# Tuning a nanobody against replication factor A protein 3

The target is replication factor A protein 3 from the grass family (Poaceae), or possibly one domain of it. The site comprises several β-strands and neighbouring loops.

Target sequence: MDTSAPSPFVNGETLKTFLGRRVRTVVQVQHNEGGVLLGLSTDGHQLTIRGASGAPEPPHYIEVIGIADSSLSIRAESCTDFGENFDQ

Starting binder, a 123-residue nanobody: EVQLVESGGGLVQAGGSLRLFCAASGFTVDDHTMSWLRQAPGKRREWVALIVSEEFIRYADSVKDRFTISRDNAKNTVSLQMNSLKPEDTAIYFCARPGGGGIWPYYEDGFYWGQGTQVTVSS

Co-folded model of the target and the binder:
Amino acid sequence: MDTSAPSPFVNGETLKTFLGRRVRTVVQVQHNEGGVLLGLSTDGHQLTIRGASGAPEPPHYIEVIGIADSSLSIRAESCTDFGENFDQ
Amino acid sequence: EVQLVESGGGLVQAGGSLRLFCAASGFTVDDHTMSWLRQAPGKRREWVALIVSEEFIRYADSVKDRFTISRDNAKNTVSLQMNSLKPEDTAIYFCARPGGGGIWPYYEDGFYWGQGTQVTVSS
């Protein structure tokens, strides 16, 4: 997947306006299991990230590029782990 | 092609300030998460700061309130203002952008990196 092309940044509030489109977001991992990840968006909503097998453990921040498949979920196409040493 | 070039490093006394710059080409910095990392001799590269949007900027605990990341979309650059520098801030500083090689690429394979710029803080 070519992630150099622009993907609009979204947060929990705006995700629903991009249904079916490729989006970029950042979440703090709260829980991961079996390729499904729950993450806290930049504006405090819990998002479901599907297809993210191998995701890091909480409380890592990750960037997700993927398809918005519901108002609170994304099917991941690319994920990048930023680590856990950041202050909120 | 994606390129990142860091500059602005140098030797500075503890308590001093430096401003680092990262010139980007091949992409627009406003469209991507941009970050600064650093690597001290013999240590792993560590995250320093990241900017996702004007509303989401994060810093490592060790640099919070001393460092400020910003970007200039007209010049397509990312900057790191470093104040109140300490000897433990001595490192090579790298500008980075996620490369996105699929799901969970290796650390080095997952990012575009610059060559780095050396910051040395004397006590």

All structures and binding effects here, however believable, are computed rather than measured. Numbering runs sequentially along each chain, not by an antibody scheme. Every change is made in the binder, on the best design so far, and judged against that design.

## Mutant 1: F56->Y

The starting design has no reliable placement on the target. What does adding a hydroxyl to F56 in CDR2 do?

Result: The mutant scores below the start. It has no reliable placement either, so contacts cannot explain why.

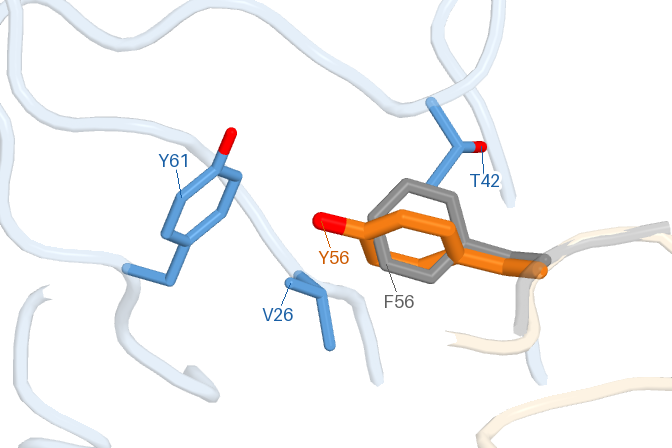
F56->Y, with the old side chain gray, the new one orange, and target V26, T42 and Y61 blue. Only one of the repeated predictions is pictured each time, with dashes for its possible hydrogen bonds; a bond that most other predictions lack is treated as absent in the text.

## Mutant 2: I103->M and P105->S

What if two CDR3 residues, with no established contacts, become methionine and serine?

Result: The pair scores far above the start, and both changes are kept. M103 rests against target A76 and E77 and makes a backbone-to-backbone hydrogen bond with target C79, while S105 bonds likewise with target C79 and D81. Proline lacks a backbone NH, so replacing it probably lets CDR3 pair with this strand.

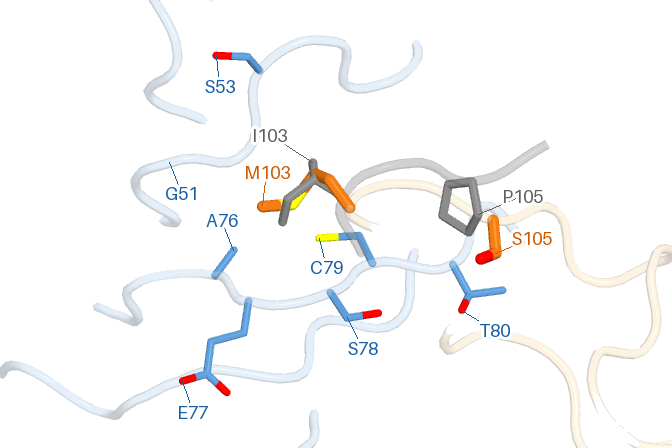
I103->M and P105->S beside target A76 through T80.

## Mutant 3: M103->I

M103 contacts target A76, E77 and C79. What happens if isoleucine returns while S105 stays?

Result: The reversal is predicted to be harmful, although the same contacts remain. Unbranched methionine may fit this surface better. Since the mutant still has a defined pose, P105->S alone appears sufficient to establish one.

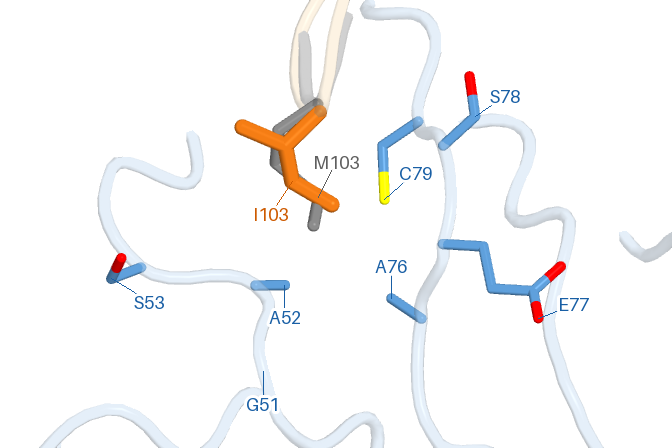
M103->I beside target A76, E77 and C79.

## Mutant 4: S105->G

S105 bonds to target C79 and D81 through its backbone. Does its side chain matter?

Result: Glycine scores below serine. The backbone bonds survive, but contacts shift elsewhere: for example, target R24 loses hydrogen bonds to binder D30 and V52 and gains one to binder T33. Glycine's flexibility may loosen the paired segment.

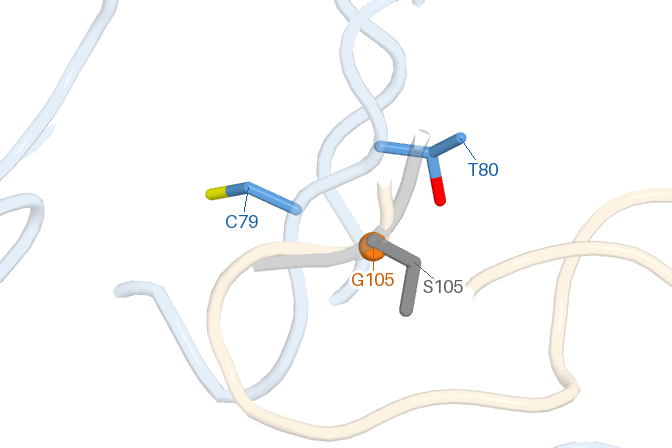
S105->G beside target C79 and T80.

## Mutant 5: T33->Y

T33 in CDR1 hydrogen-bonds to target E63. How does a large aromatic residue fare here?

Result: Tyrosine is predicted to stabilize the complex and is carried forward. It gives up that bond to lie against target T80 and F82, while binder E55 gains packing with target T42. The added buried surface probably outweighs the lost bond.

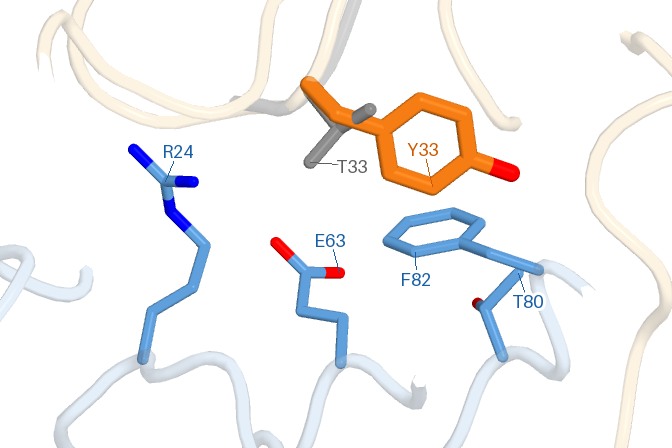
T33->Y with target R24, E63, T80 and F82.

## Mutant 6: H32->F

H32 in CDR1 only grazes target R24. What does a nonpolar ring do in its place?

Result: The change is predicted to be harmless, scoring about the same, and is not kept. F32 meets target T3, a loop contact that apparently adds little.

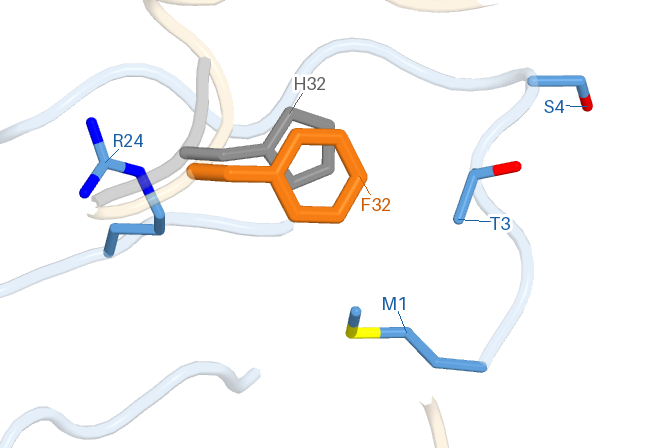
H32->F near target T3 and R24.

## Mutant 7: E55->Q and R58->L

In CDR2, E55 touches target F9 and hydrogen-bonds to target N11 and T42, while R58 leans on target F86. What follows from neutralizing both?

Result: The mutant scores far below the best design so far and cannot be placed reliably. Altered hydrogen bonding at position 55 could be responsible, but neither change is tested alone.

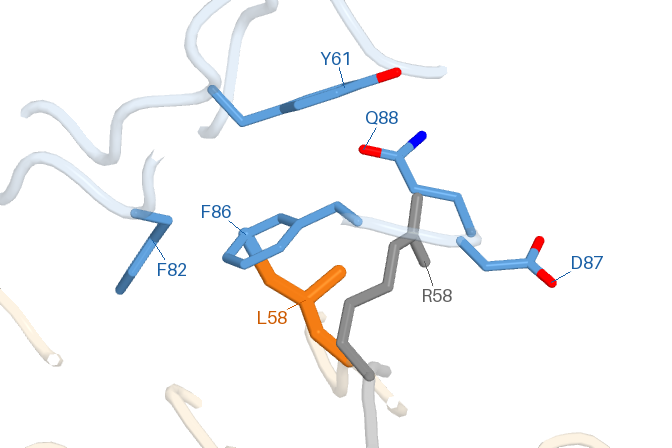
R58->L near target Y61, F82, F86 and Q88.

## Mutant 8: E55->N and W104->T

E55 bonds to target N11 and T42. W104 in CDR3 bonds to the backbone of target S53 and nestles among target G54 to P56, I62 and C79 to D81. How do smaller polar residues compare?

Result: Together they are predicted to destabilize the complex greatly, leaving no dependable pose. Threonine probably cannot fill tryptophan's space, though asparagine's shorter reach may also contribute.

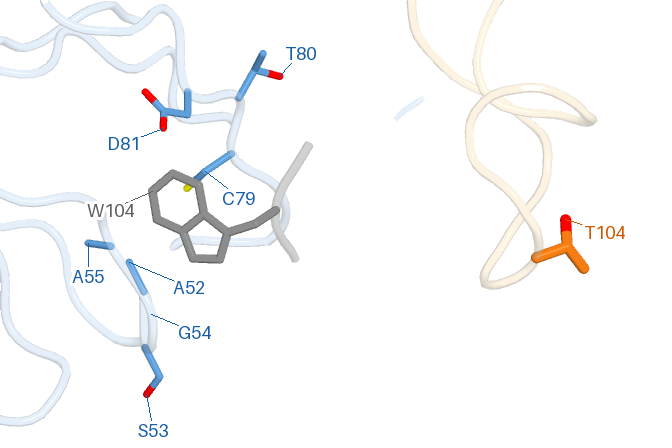
W104->T, laid onto the earlier design's pose, with target S53, G54, C79 and D81.

## Mutant 9: G100->D and Y106->K

In CDR3, G100 has no lasting target contact, and Y106 lies against target D81. What if both become charged?

Result: The pair is predicted to be very harmful. D100 finds no steady partner, and K106 merely brushes target T80 and D81, despite the latter's opposite charge. Lost ring packing or an altered loop shape could explain this.

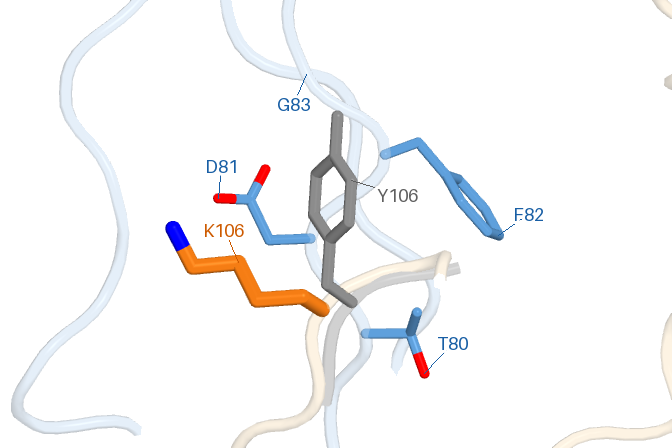
Y106->K beside target T80, D81 and F82.

## Mutant 10: W104->Y and Y107->K

W104 sits between a target loop and strand. Y107, also in CDR3, pairs its backbone with target D81 and touches target F82 and F86. How do tyrosine and lysine fare here?

Result: This mutant scores far below the best design so far, and its placement becomes uncertain. Shrinking one ring and removing another probably costs packing, but their shares cannot be separated.

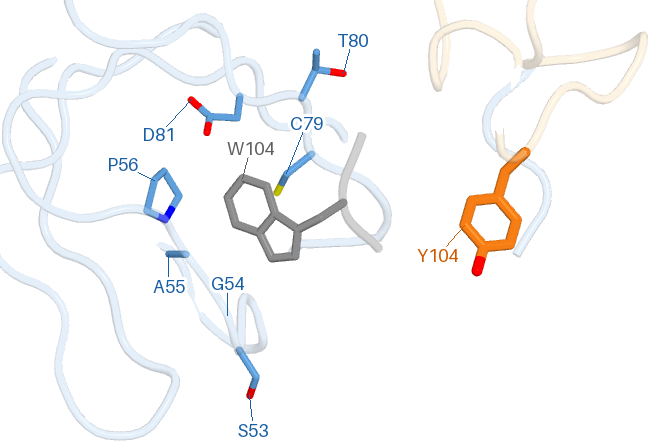
W104->Y, laid onto the earlier design's pose, with target S53 to P56 and C79 to D81.

## Mutant 11: D30->K

D30 in CDR1 hydrogen-bonds through its backbone to target R24. What does reversing its charge do?

Result: Lysine is predicted to destabilize the complex. The bond persists, and binder M103 even gains contact with target S78, so contacts do not explain the drop. Longer-range repulsion from target R24 is one possibility.

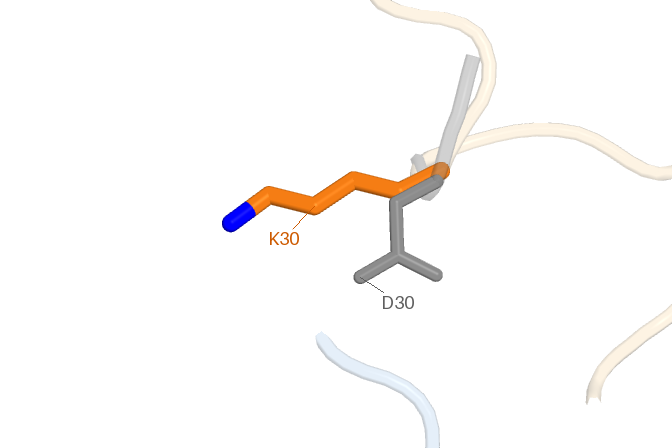
D30->K, with no target residue close enough to draw.

## Mutant 12: F56->I

F56 sits among target V26, Y61, F82 and F86. How does an aliphatic side chain compare?

Result: Isoleucine scores far below phenylalanine, with no trustworthy pose. This largely aromatic patch seems to need a ring's reach and flat face as well as hydrophobicity.

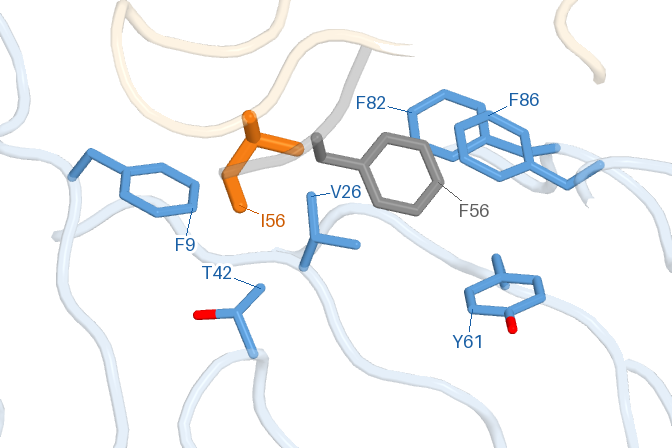
F56->I with target V26, Y61, F82 and F86.

## Mutant 13: M103->T

M103 covers target A76 and E77 while pairing with target C79. What about a short polar residue?

Result: Threonine is predicted to be very harmful, and the binder loses its defined placement. Both threonine and isoleucine branch near the backbone and trail methionine, suggesting a preference for a long, flexible, nonpolar side chain.

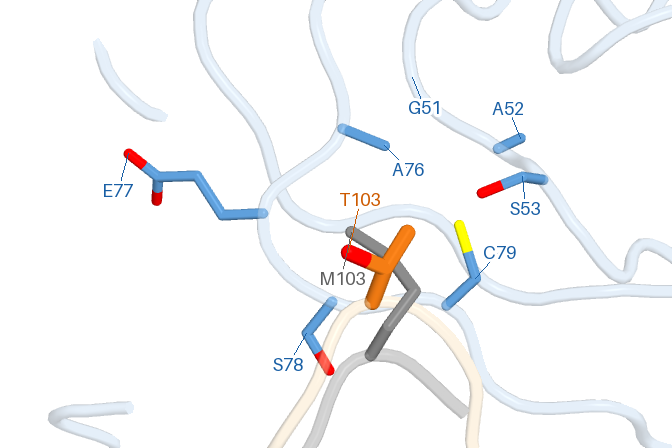
M103->T beside target A76, E77 and C79.

## Mutant 14: Y33->L

Y33 spans target T80 and F82. What does leucine do there?

Result: Leucine scores below tyrosine. It touches target F82 but not T80. Elsewhere, binder E55 loses packing with target T42, and binder M103 gains it with target S78. The ring's breadth probably matters.

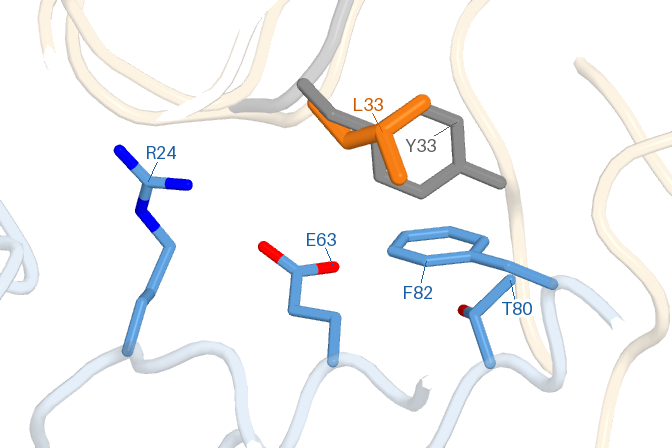
Y33->L with target R24, E63, T80 and F82.

## Mutant 15: V52->M and R58->Y

V52 in CDR2 is surrounded by target F9, V26, E63 and F82, and its backbone bonds to target R24. R58 touches target F86. What do methionine and tyrosine bring?

Result: The pair is predicted to destabilize the complex severely, and no clear pose emerges. Methionine may overfill valine's space, although R58->Y could equally be responsible.

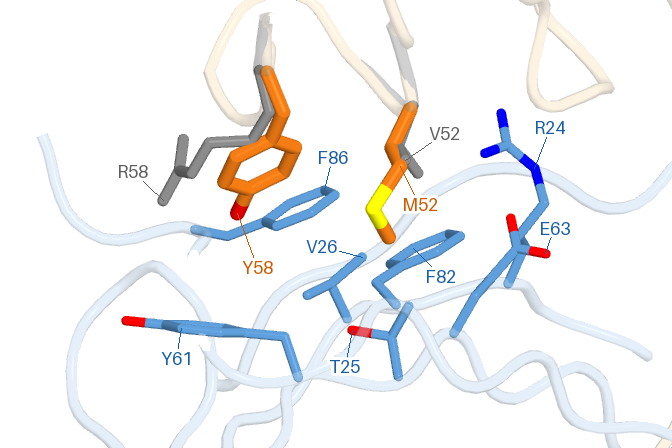
V52->M and R58->Y, laid onto the earlier design's pose, with target R24, V26, F82 and F86.

## Mutant 16: G110->D

G110 in CDR3 makes no persistent target contact. What happens when it becomes aspartate?

Result: The change is predicted to be helpful and is kept. D110 has no steady target partner either, so contacts do not explain the gain. It may restrain the loop's shape.

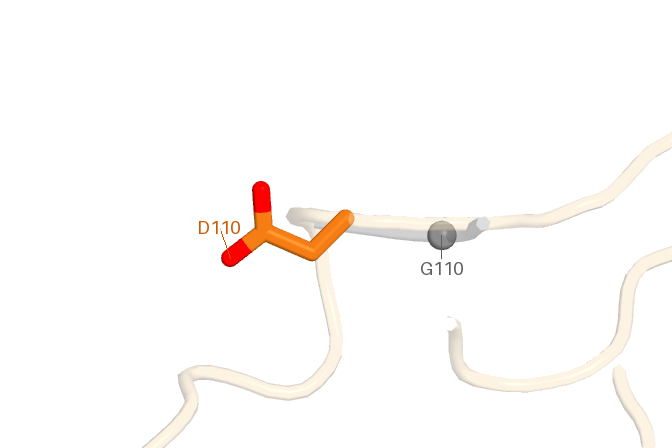
G110->D, with no target residue close enough to draw.

## The best design

Mutant 16 is best overall and scores far above the start. It carries T33->Y, I103->M, P105->S and G110->D.

Final sequence: EVQLVESGGGLVQAGGSLRLFCAASGFTVDDHYMSWLRQAPGKRREWVALIVSEEFIRYADSVKDRFTISRDNAKNTVSLQMNSLKPEDTAIYFCARPGGGGMWSYYEDDFYWGQGTQVTVSS

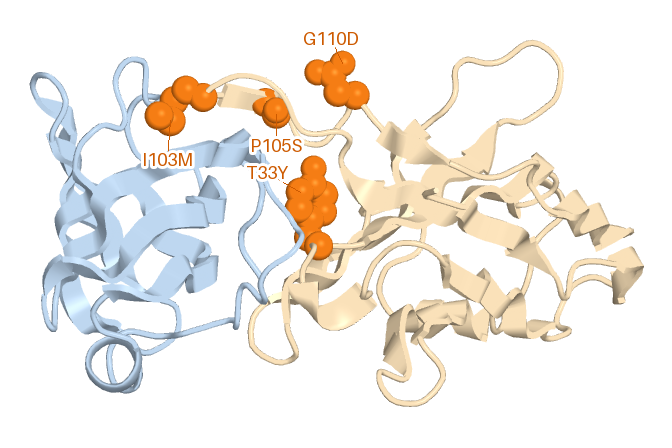
The final complex, with the target pale blue, the binder pale orange and the changed side chains as orange spheres.

## What this target wants

The predictions favor a CDR3 whose backbone at positions 103, 105 and 107 pairs with target C79 and D81. They prefer long, unbranched methionine at 103, serine over proline or glycine at 105 and, outside the contacts, aspartate over glycine at 110.

They also favor aromatic rings around target F82: binder Y33 reaching target T80, and binder F56 meeting target V26, Y61 and F86. Aliphatic replacements for these rings are best avoided, as is lysine at binder position 30.

The binder's aromatic W104, Y106 and Y107, compact V52, and hydrogen-bonding E55 and R58 carry much of the remaining modelled interface. The predictions favor keeping them, though each is changed only in a pair, so their individual importance remains an inference.